Engineer: The target is the RNA-binding protein KhpA, from the Terrabacteria group.

Target sequence: MAIVDPGFDDVDAGEPDEREPEPQPSEAGEGTASGAPVEELRGLVLYLAGNLVDDPEGVDVEAQQRGAAVHLTLRVPADELGKVIGRQGRIARAIRTAVTIAGARSNLRASLDIEG

Binder sequence, the starting design and first parent: ESEEKISADAIAELAILALELFGKVSKKNRKEISKAGEKLEKAAEKGDPDLAEAVKEFLEILKKPKSEEGKQVYEFFKMAVDAYFN

The predicted pose of the binder on its target:
């Protein structure tokens, strides 16, 4: 069957020639410093935790930025904390790794605290 | 050498997370993704030269669900894949 449609490369290909769009940043505040990259980090954590718990509406993520350092705090209801931590903390460790990777792609040093 | 390339352990951790997310989104491909995940974990643990191929196979299975939730799992792991192959 043609399930091997090559979709996997298309994602990478958003490469018309500048992945760094030269956007006249118009700097609505400099595209990154105070908003978009930090918001993307918050969105990532909210996405991950929200899909691990049964009630995503109980999940909250706050972010605070000081220069290139971004500290994120994930809060989940106490009775769902185990779903975010995982056995032996494996899920929490993976979430922290994802946050670190996503932050580094925007030149931010992101860290995550998980509270329940 | 100091590029934020992720390690074999890191992408295996993210694959475990992706597998968990995928299990909440789709039951159809559970056997296939579970086998691919085991292959990926073993390759990462042993430094297997086929780790890169195992990562790509895992990502392709994640792409199969058409739902919005399935696409989100795919996009999440794609970020890790990009970091790994960079």
């Amino acid at each position: 069957m043609a399930i091997v449609d090559p979709g996997f490369d298309d994602v990478d290909a958003g490469e018309p020639d500048e992945r760094e769009p030269e956007p006249q940043p118009s700097e609505a505040g400099e595209g990154t410093a105070s908003g978009a990259p930090v918001e993307e980090l918050r969105g990532l954590v909210l996405y991950l935790a929200g899909n691990l718990v049964d009630d995503p509406e109980g999940v909250d993520v706050e972010a605070q930025q000081r220069g290139a350092a971004v500290h994120l705090t994930l809060r989940v209801p106490a009775d769902e904390l185990g779903k975010v931590i995982g056995r032996q903390g494996r899920i929490a460790r993976a979430i922290r790794t994802a946050v670190t990777i996503a932050g580094a792609r925007s030149n931010l040093r992101a860290s995550l605290d998980i509270e329940g | 050498e100091s590029e934020e390339k992720i390690s074999a352990d890191a992408i295996a951790e993210l694959a475990i997370l992706a597998l968990e997310l995928f299990g909440k989104v789709s039951k159809k491909n559970r056997k296939e993704i579970s086998k691919a995940g085991e292959k990926l974990e073993k390759a990462a643990e042993k430094g297997d030269p086929d780790l890169a191929e195992a990562v790509k196979e895992f990502l392709e299975i994640l792409k199969k669900p058409k739902s919005e939730e399935g696409k989100q799992v795919y996009e999440f792991f794609k970020m890790a894949v990009d970091a790994y192959f960079n």

Nothing here has been tested at the bench: the structures and the effects on binding are all computed by a model. Say we engineer Q72P into the binder, on helix 4. Gain, loss, or no real change in binding?

Analyst: Loss, and a large one by prediction, so the parent stays as it is. In the parent, the binder's Gln72 rests against the target's Tyr47 and also gives it a backbone hydrogen bond. With Pro72, the model can't settle on a placement for the residue at all. Proline fits poorly inside a helix, which probably explains much of the damage.

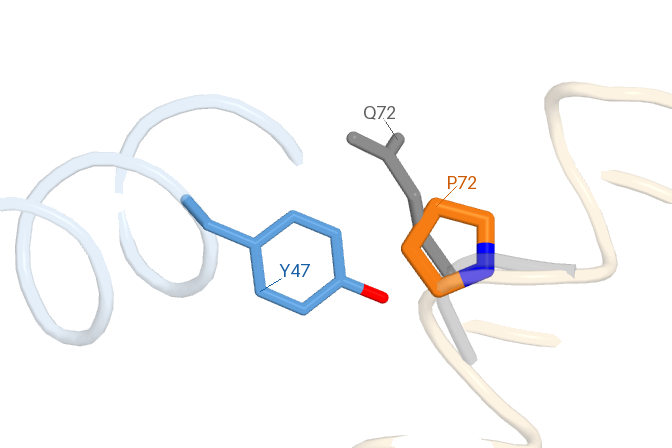
Q72P laid onto the earlier design's pose, with the old side chain in gray, the new one in orange and the target's Tyr47 in blue. Here and below, any dashes link polar atoms that lie close in one sampled model; the description keeps to bonds found in a majority of the models.

Engineer: Keep the helix-friendly backbone, then, and try a big aromatic at the same place: Q72F, together with K63V on helix 3. Is that variant a stronger binder than the parent?

Analyst: No, it is predicted to be much weaker, and it is dropped. Lys63 has no lasting contact with the target in the parent, while Gln72 has its double hold on Tyr47. In the variant, neither Val63 nor Phe72 gets a reliable placement. One possible reason is that both swaps replace a polar side chain with a greasy one, but the pair can't tell us which matters more.

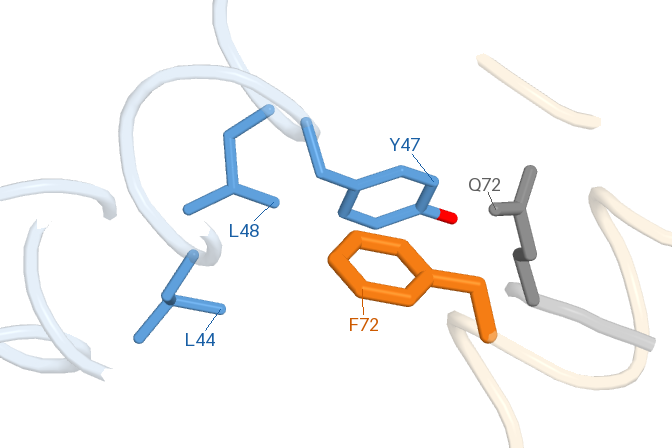
Q72F laid onto the earlier design's pose, with the target's Leu44, Tyr47 and Leu48.

Engineer: Now two swaps on helix 1, E13K and E20M. Give a verdict: tighter, looser, or same binding?

Analyst: Looser, by a wide predicted margin, so the parent is unchanged. Glu13 is busy in the parent: it forms a salt bridge with the target's Arg93 and a hydrogen bond to Thr97. Glu20 lies against Ile91. Neither replacement is placed with any confidence. Lys13 would put a positive charge where the target already has one, which likely hurts, though E20M may contribute too.

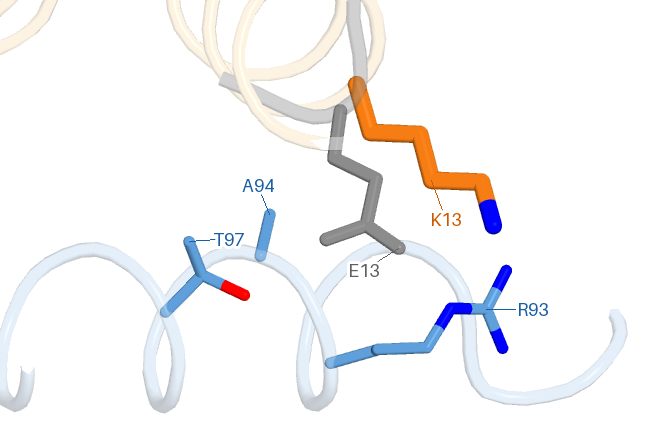
E13K laid onto the earlier design's pose, with the target's Arg93, Ala94 and Thr97.

Engineer: Next, L14A on helix 1 with E60M on helix 3. Does the pair hurt or help the binder's binding to the target?

Analyst: It hurts, with a large predicted loss, and the parent carries on. Leu14 lies against the target's Thr97 and Ala98; Ala14 keeps no steady contact. Residue 60 touches nothing lasting before or after. Elsewhere, the binder's Phe76 lets go of Leu44. The smaller side chain at 14 probably leaves a greasy patch uncovered, but with two swaps made together that remains a suspicion.

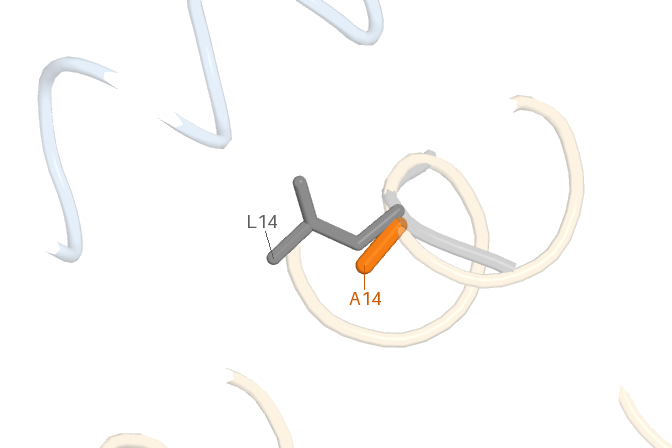
L14A, with the old binder laid onto the new pose and no target residue close enough to be drawn.

Engineer: Go larger instead, near the end of helix 4: M79W. How does this variant bind the target compared with the parent?

Analyst: Much more weakly, the model predicts, so Met79 stays. Met79 reaches four target residues: Ala98, Ile101, Ala102 and Arg105. Trp79 holds on to Ala102 alone. Glu13 picks up Ala94, but the backbone hydrogen bond from the binder's Val73 to Tyr47 disappears. Tryptophan is bulky and rigid, and it may not fit where flexible methionine does.

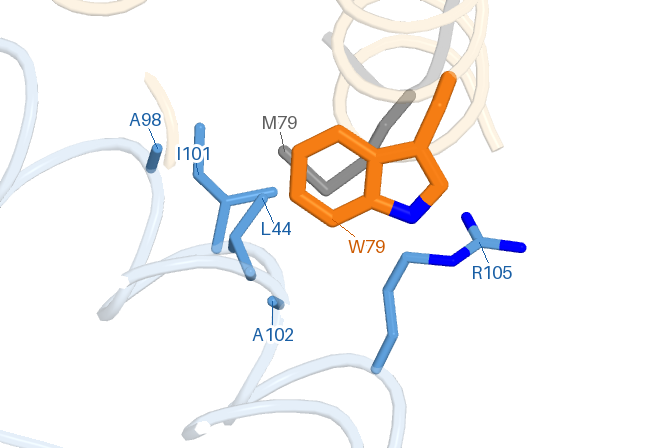
M79W, with the target's Leu44, Ala98, Ile101, Ala102 and Arg105.

Engineer: Say we put A10F into helix 1 and K63N into helix 3. Gain, loss, or no real change?

Analyst: Loss, again a large one in the predictions, and the parent is kept. Ala10 only grazes the target's Thr97, and Lys63 has no steady partner. Neither Phe10 nor Asn63 is placed reliably. Phenylalanine is far bigger than alanine, so crowding at position 10 is a fair guess, though the companion swap keeps it from being more than that.

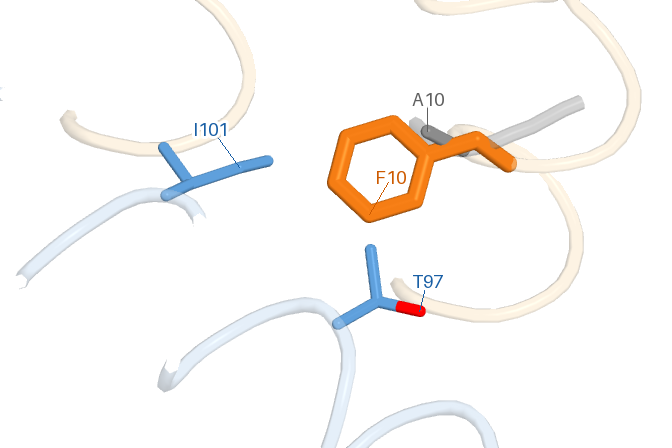
A10F, with the target's Thr97 and Ile101.

Engineer: Is the F76L variant, a single swap on helix 4, a stronger binder than the parent?

Analyst: No, it is predicted to be weaker. The loss is plain but not as severe as the others so far, and Phe76 is retained. Phe76 presses on the target's Leu44, Leu48 and Ala98. Leu76 still points at all three but only lightly, and the binder's Leu17 loses Leu48 as well. Leucine is greasy like phenylalanine but smaller, so it probably fills the space less well.

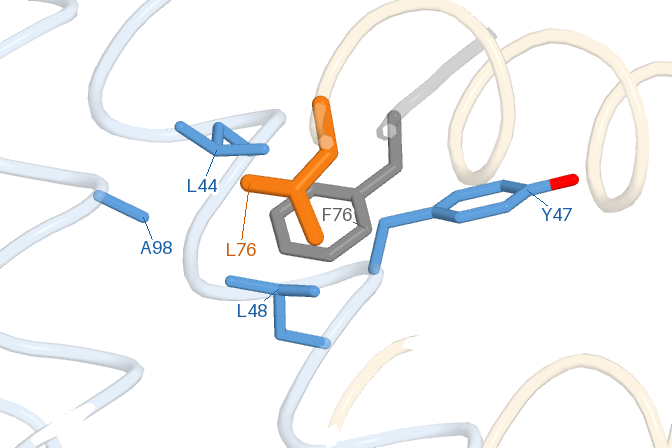
F76L, with the target's Leu44, Tyr47, Leu48 and Ala98.

Engineer: Then L17Q on helix 1, along with K78F on helix 4. Tighter, looser, or same binding?

Analyst: Looser, and heavily so in the model's view; the parent doesn't change. Leu17 touches five target residues: Leu48, Leu52, Ile91, Ala94 and Ile95. Lys78 has no steady contact. Once both are swapped, neither new side chain finds a dependable position. Putting polar glutamine among so many greasy neighbors is the likelier culprit, but K78F isn't ruled out.

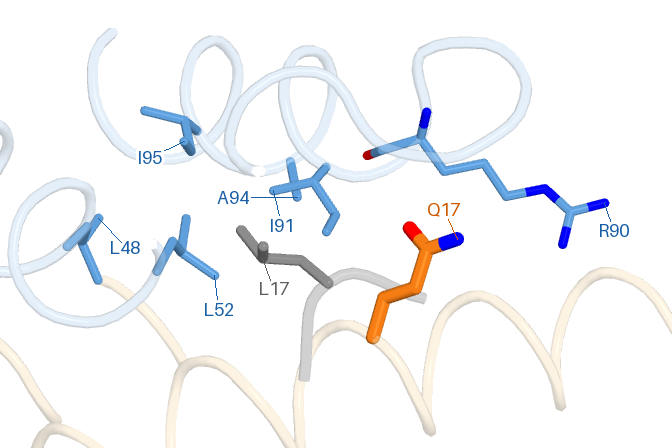
L17Q, with the target's Leu48, Leu52, Arg90, Ile91, Ala94 and Ile95.

Engineer: What if that position stays greasy? Take L17I with K63E on helix 3. Does it hurt or help?

Analyst: It hurts, and the predicted loss is large, so Leu17 remains in the parent. Ile17 keeps Ala94 and Ile95 but gives up Leu48, Leu52 and Ile91. Val73's backbone hydrogen bond to Tyr47 goes too. Residue 63 makes no steady contact either way. Isoleucine is as greasy as leucine but differently shaped, so shape may matter here as well as polarity. The charge change at 63 still clouds the reading.

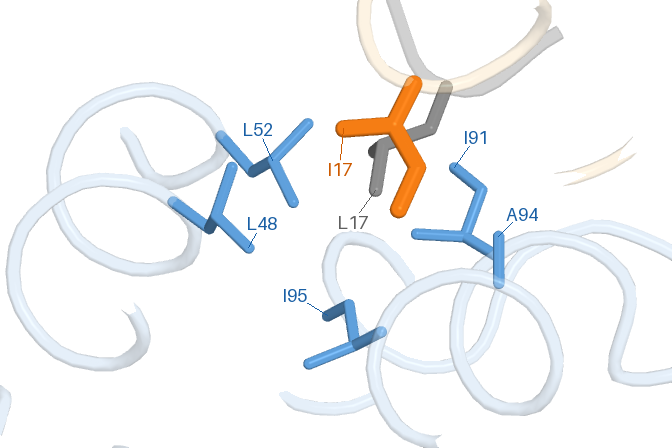
L17I, with the target's Leu48, Leu52, Ile91, Ala94 and Ile95.

Engineer: Two conservative swaps on helix 1: D9E and E13D. Each trades one acid for the other. How does the variant bind compared with the parent?

Analyst: More tightly, by a plain predicted margin. It becomes the new parent, carrying both swaps. Glu13 had its salt bridge with Arg93; Asp13 forms salt bridges with both Arg90 and Arg93 and touches Ala94, though the hydrogen bond to Thr97 is gone. Residue 9 has no steady contact before or after, and Phe76 loses Leu44. Engaging two positive charges rather than one may account for the gain, but the swaps came as a pair.

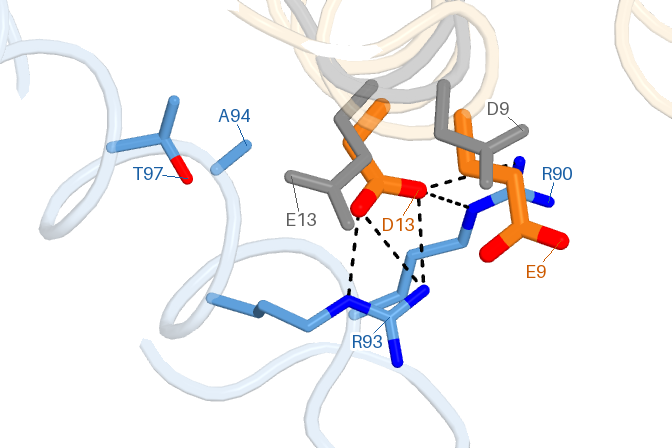
E13D and D9E, with the target's Arg90, Arg93, Ala94 and Thr97.

Engineer: From that new parent, say we make L21H on helix 1 and F76V on helix 4. Gain, loss, or no real change in binding?

Analyst: Loss, a large one by prediction, and the new parent holds. Leu21 covers the target's Tyr47, Asn51 and Leu52, while Phe76 covers Leu48 and Ala98. Neither His21 nor Val76 is confidently placed. One swap brings in a more polar side chain and the other a smaller one, and either could weaken a greasy contact. The pair doesn't separate them.

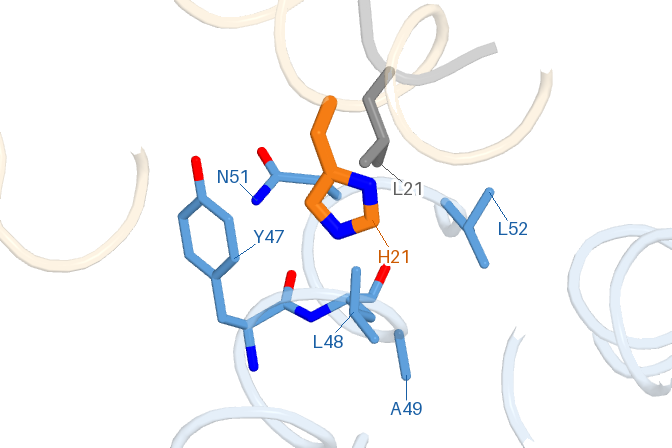
L21H, with the target's Tyr47, Leu48, Ala49, Asn51 and Leu52.

Engineer: L14A came with a companion earlier. Here it is alone. Is it a stronger binder than the parent?

Analyst: No, much weaker in the prediction, and this time the loss belongs to L14A itself. Leu14 lies on the target's Ala94, Thr97 and Ala98; Ala14 just grazes Ala94. The binder's Leu17 loses Ile91, Leu21 loses Tyr47, and Val73 loses its backbone hydrogen bond. New contacts from Ile16 to Arg90 and from Glu69's backbone to Tyr47 don't make up for it. Alanine is probably too small to cover this patch. Leu14 stays.

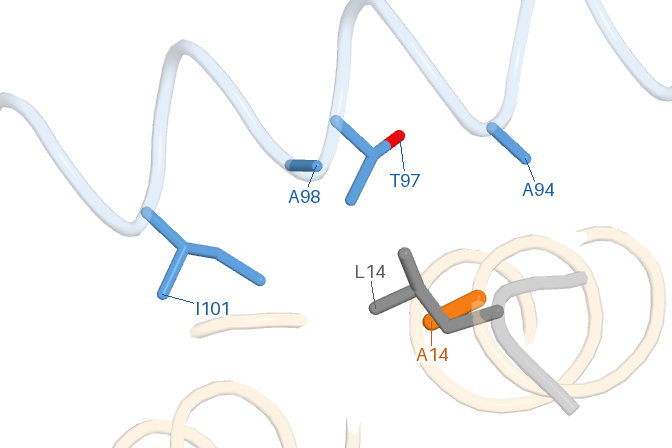
L14A, with the target's Ala94, Thr97, Ala98 and Ile101.

Engineer: Now K24E, at the end of helix 1, with Q72L on helix 4. Tighter, looser, or same?

Analyst: Looser, with a large predicted drop, so the parent stands. Lys24 lightly touches a stretch of the target from Asn51 to Asp54, and Gln72 rests on Tyr47. Neither Glu24 nor Leu72 has a trustworthy placement. K24E sets a negative charge near the target's Asp54, which may repel it, but Q72L could be just as responsible.

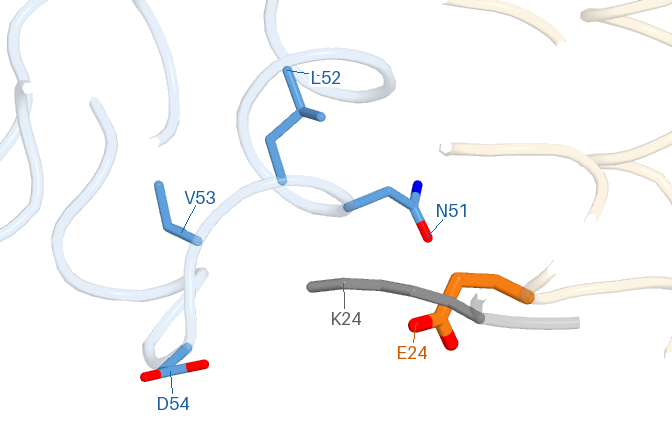
K24E, with the target's Asn51, Leu52, Val53 and Asp54.

Engineer: Q72P again, now in the improved parent and joined by A43G on helix 2. Does it hurt or help?

Analyst: It hurts, once more by a large predicted amount, and nothing is carried forward. Pro72 is placed this time but only skims Tyr47. Asp13 loses its salt bridge with Arg90, Leu14 loses Ala94 and Leu17 loses Ile91, while Ile16 gains Arg90 and Glu20 gains Ile91. Residue 43 never touches the target steadily. Proline's poor fit in a helix is again a likely factor, although glycine also tends to loosen helices.

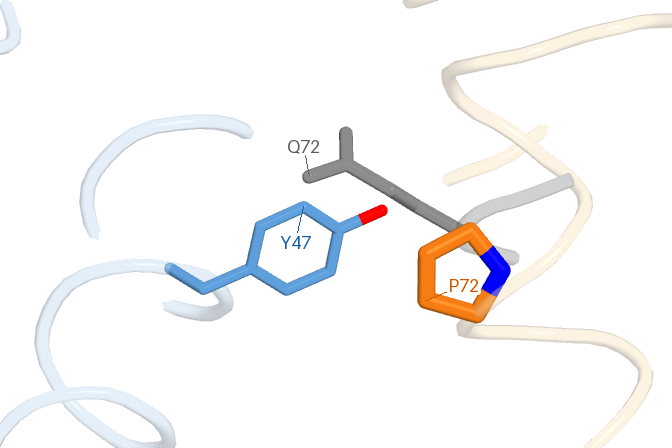
Q72P, with the target's Tyr47.

Engineer: And A43G paired with L14A? How does that variant bind compared with the parent?

Analyst: Far more weakly, according to the model, so the parent is untouched. Leu14's contacts with Ala94, Thr97 and Ala98 have no dependable replacement, and Gly43 isn't placed confidently either. L14A alone already predicts a large loss, so it is probably enough to explain this one. What A43G adds can't be read from the pair.

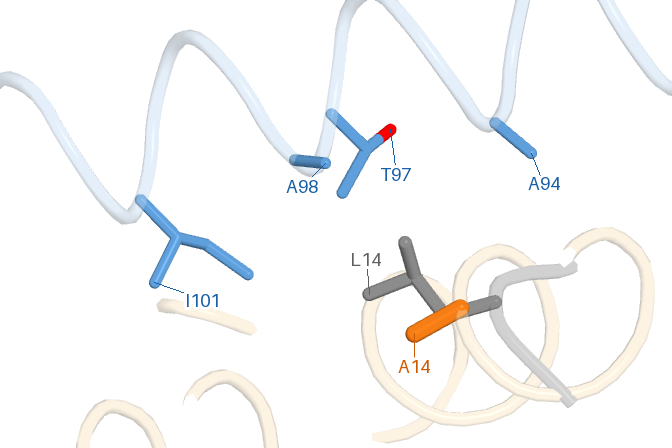
L14A, with the target's Ala94, Thr97, Ala98 and Ile101.

Engineer: Say we engineer I16L into helix 1, one greasy residue for another of the same size. Gain, loss, or no real change?

Analyst: Gain, a plain one by prediction, and the variant becomes the parent. Ile16 only brushes the target's Arg90 and Ile91, whereas Leu16 rests firmly on both. The two side chains differ in shape rather than size or polarity, so leucine's shape probably suits this spot better.

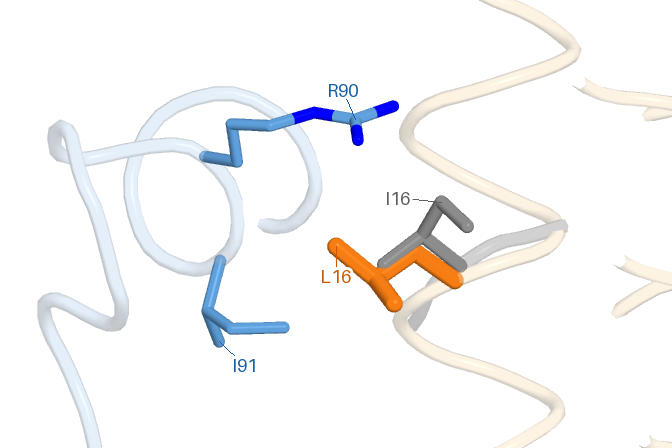
I16L, with the target's Arg90 and Ile91.

Engineer: Out in the loop before helix 1, try S2N. Is it a stronger binder than the parent?

Analyst: No, equivalent: the model predicts about the same binding, and the swap isn't adopted. Ser2 has no steady contact, while Asn2 settles against the target's Ala104. Why that extra contact brings no predicted benefit isn't clear from the contacts.

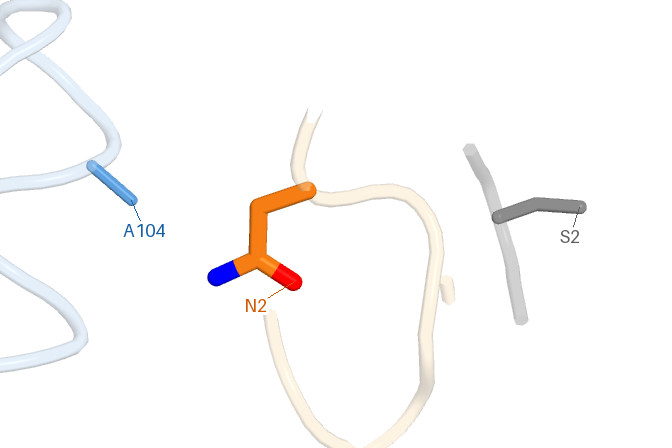
S2N, with the old binder laid onto the new pose and the target's Ala104.

Engineer: So which design comes out best overall?

Analyst: The parent carrying D9E, E13D and I16L. It is predicted to bind far better than the starting design, and its modelled interface is confident.

Best design: ESEEKISAEAIADLALLALELFGKVSKKNRKEISKAGEKLEKAAEKGDPDLAEAVKEFLEILKKPKSEEGKQVYEFFKMAVDAYFN

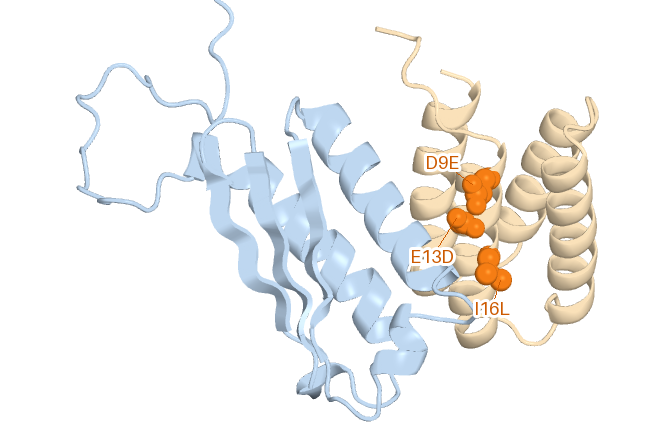
The whole final complex, with the target in pale blue, the binder in pale orange and the side chains that differ from the start as orange spheres.

Engineer: What does this target want from a binder?

Analyst: The predictions favor a greasy face on helices 1 and 4, edged with acids. Leu14, Leu17 and Leu21 on helix 1, with Phe76 and Met79 on helix 4, cover the target's Tyr47, Leu48, Leu52, Ile91, Ala94, Ile95, Ala98 and Ile101. Position 14 needs more bulk than alanine. Position 76 favors phenylalanine over leucine, and position 79 favors methionine over tryptophan. At 17 leucine looks best, and at 21 a greasy residue seems safer than histidine, but those swaps were only seen with companions. Leucine also beats isoleucine at 16.

Around that face, the target's Arg90 and Arg93 call for negative charge. Asp13 meets both, Glu41 on helix 2 pairs with Arg90, and Glu9 pairs with Arg93 in the final model. A lysine at 13 looks unwise, with the caveat that it arrived alongside E20M.

Near Tyr47, keep Gln72 and the helix around it. Proline there is predicted to be costly even alone, and phenylalanine and leucine fare badly in pairs. Lys24, whose side chain hydrogen-bonds to the backbone of Asn51 in the final model, is also best left alone. And a new contact at the edge, like the one from Asn2, isn't a gain in itself.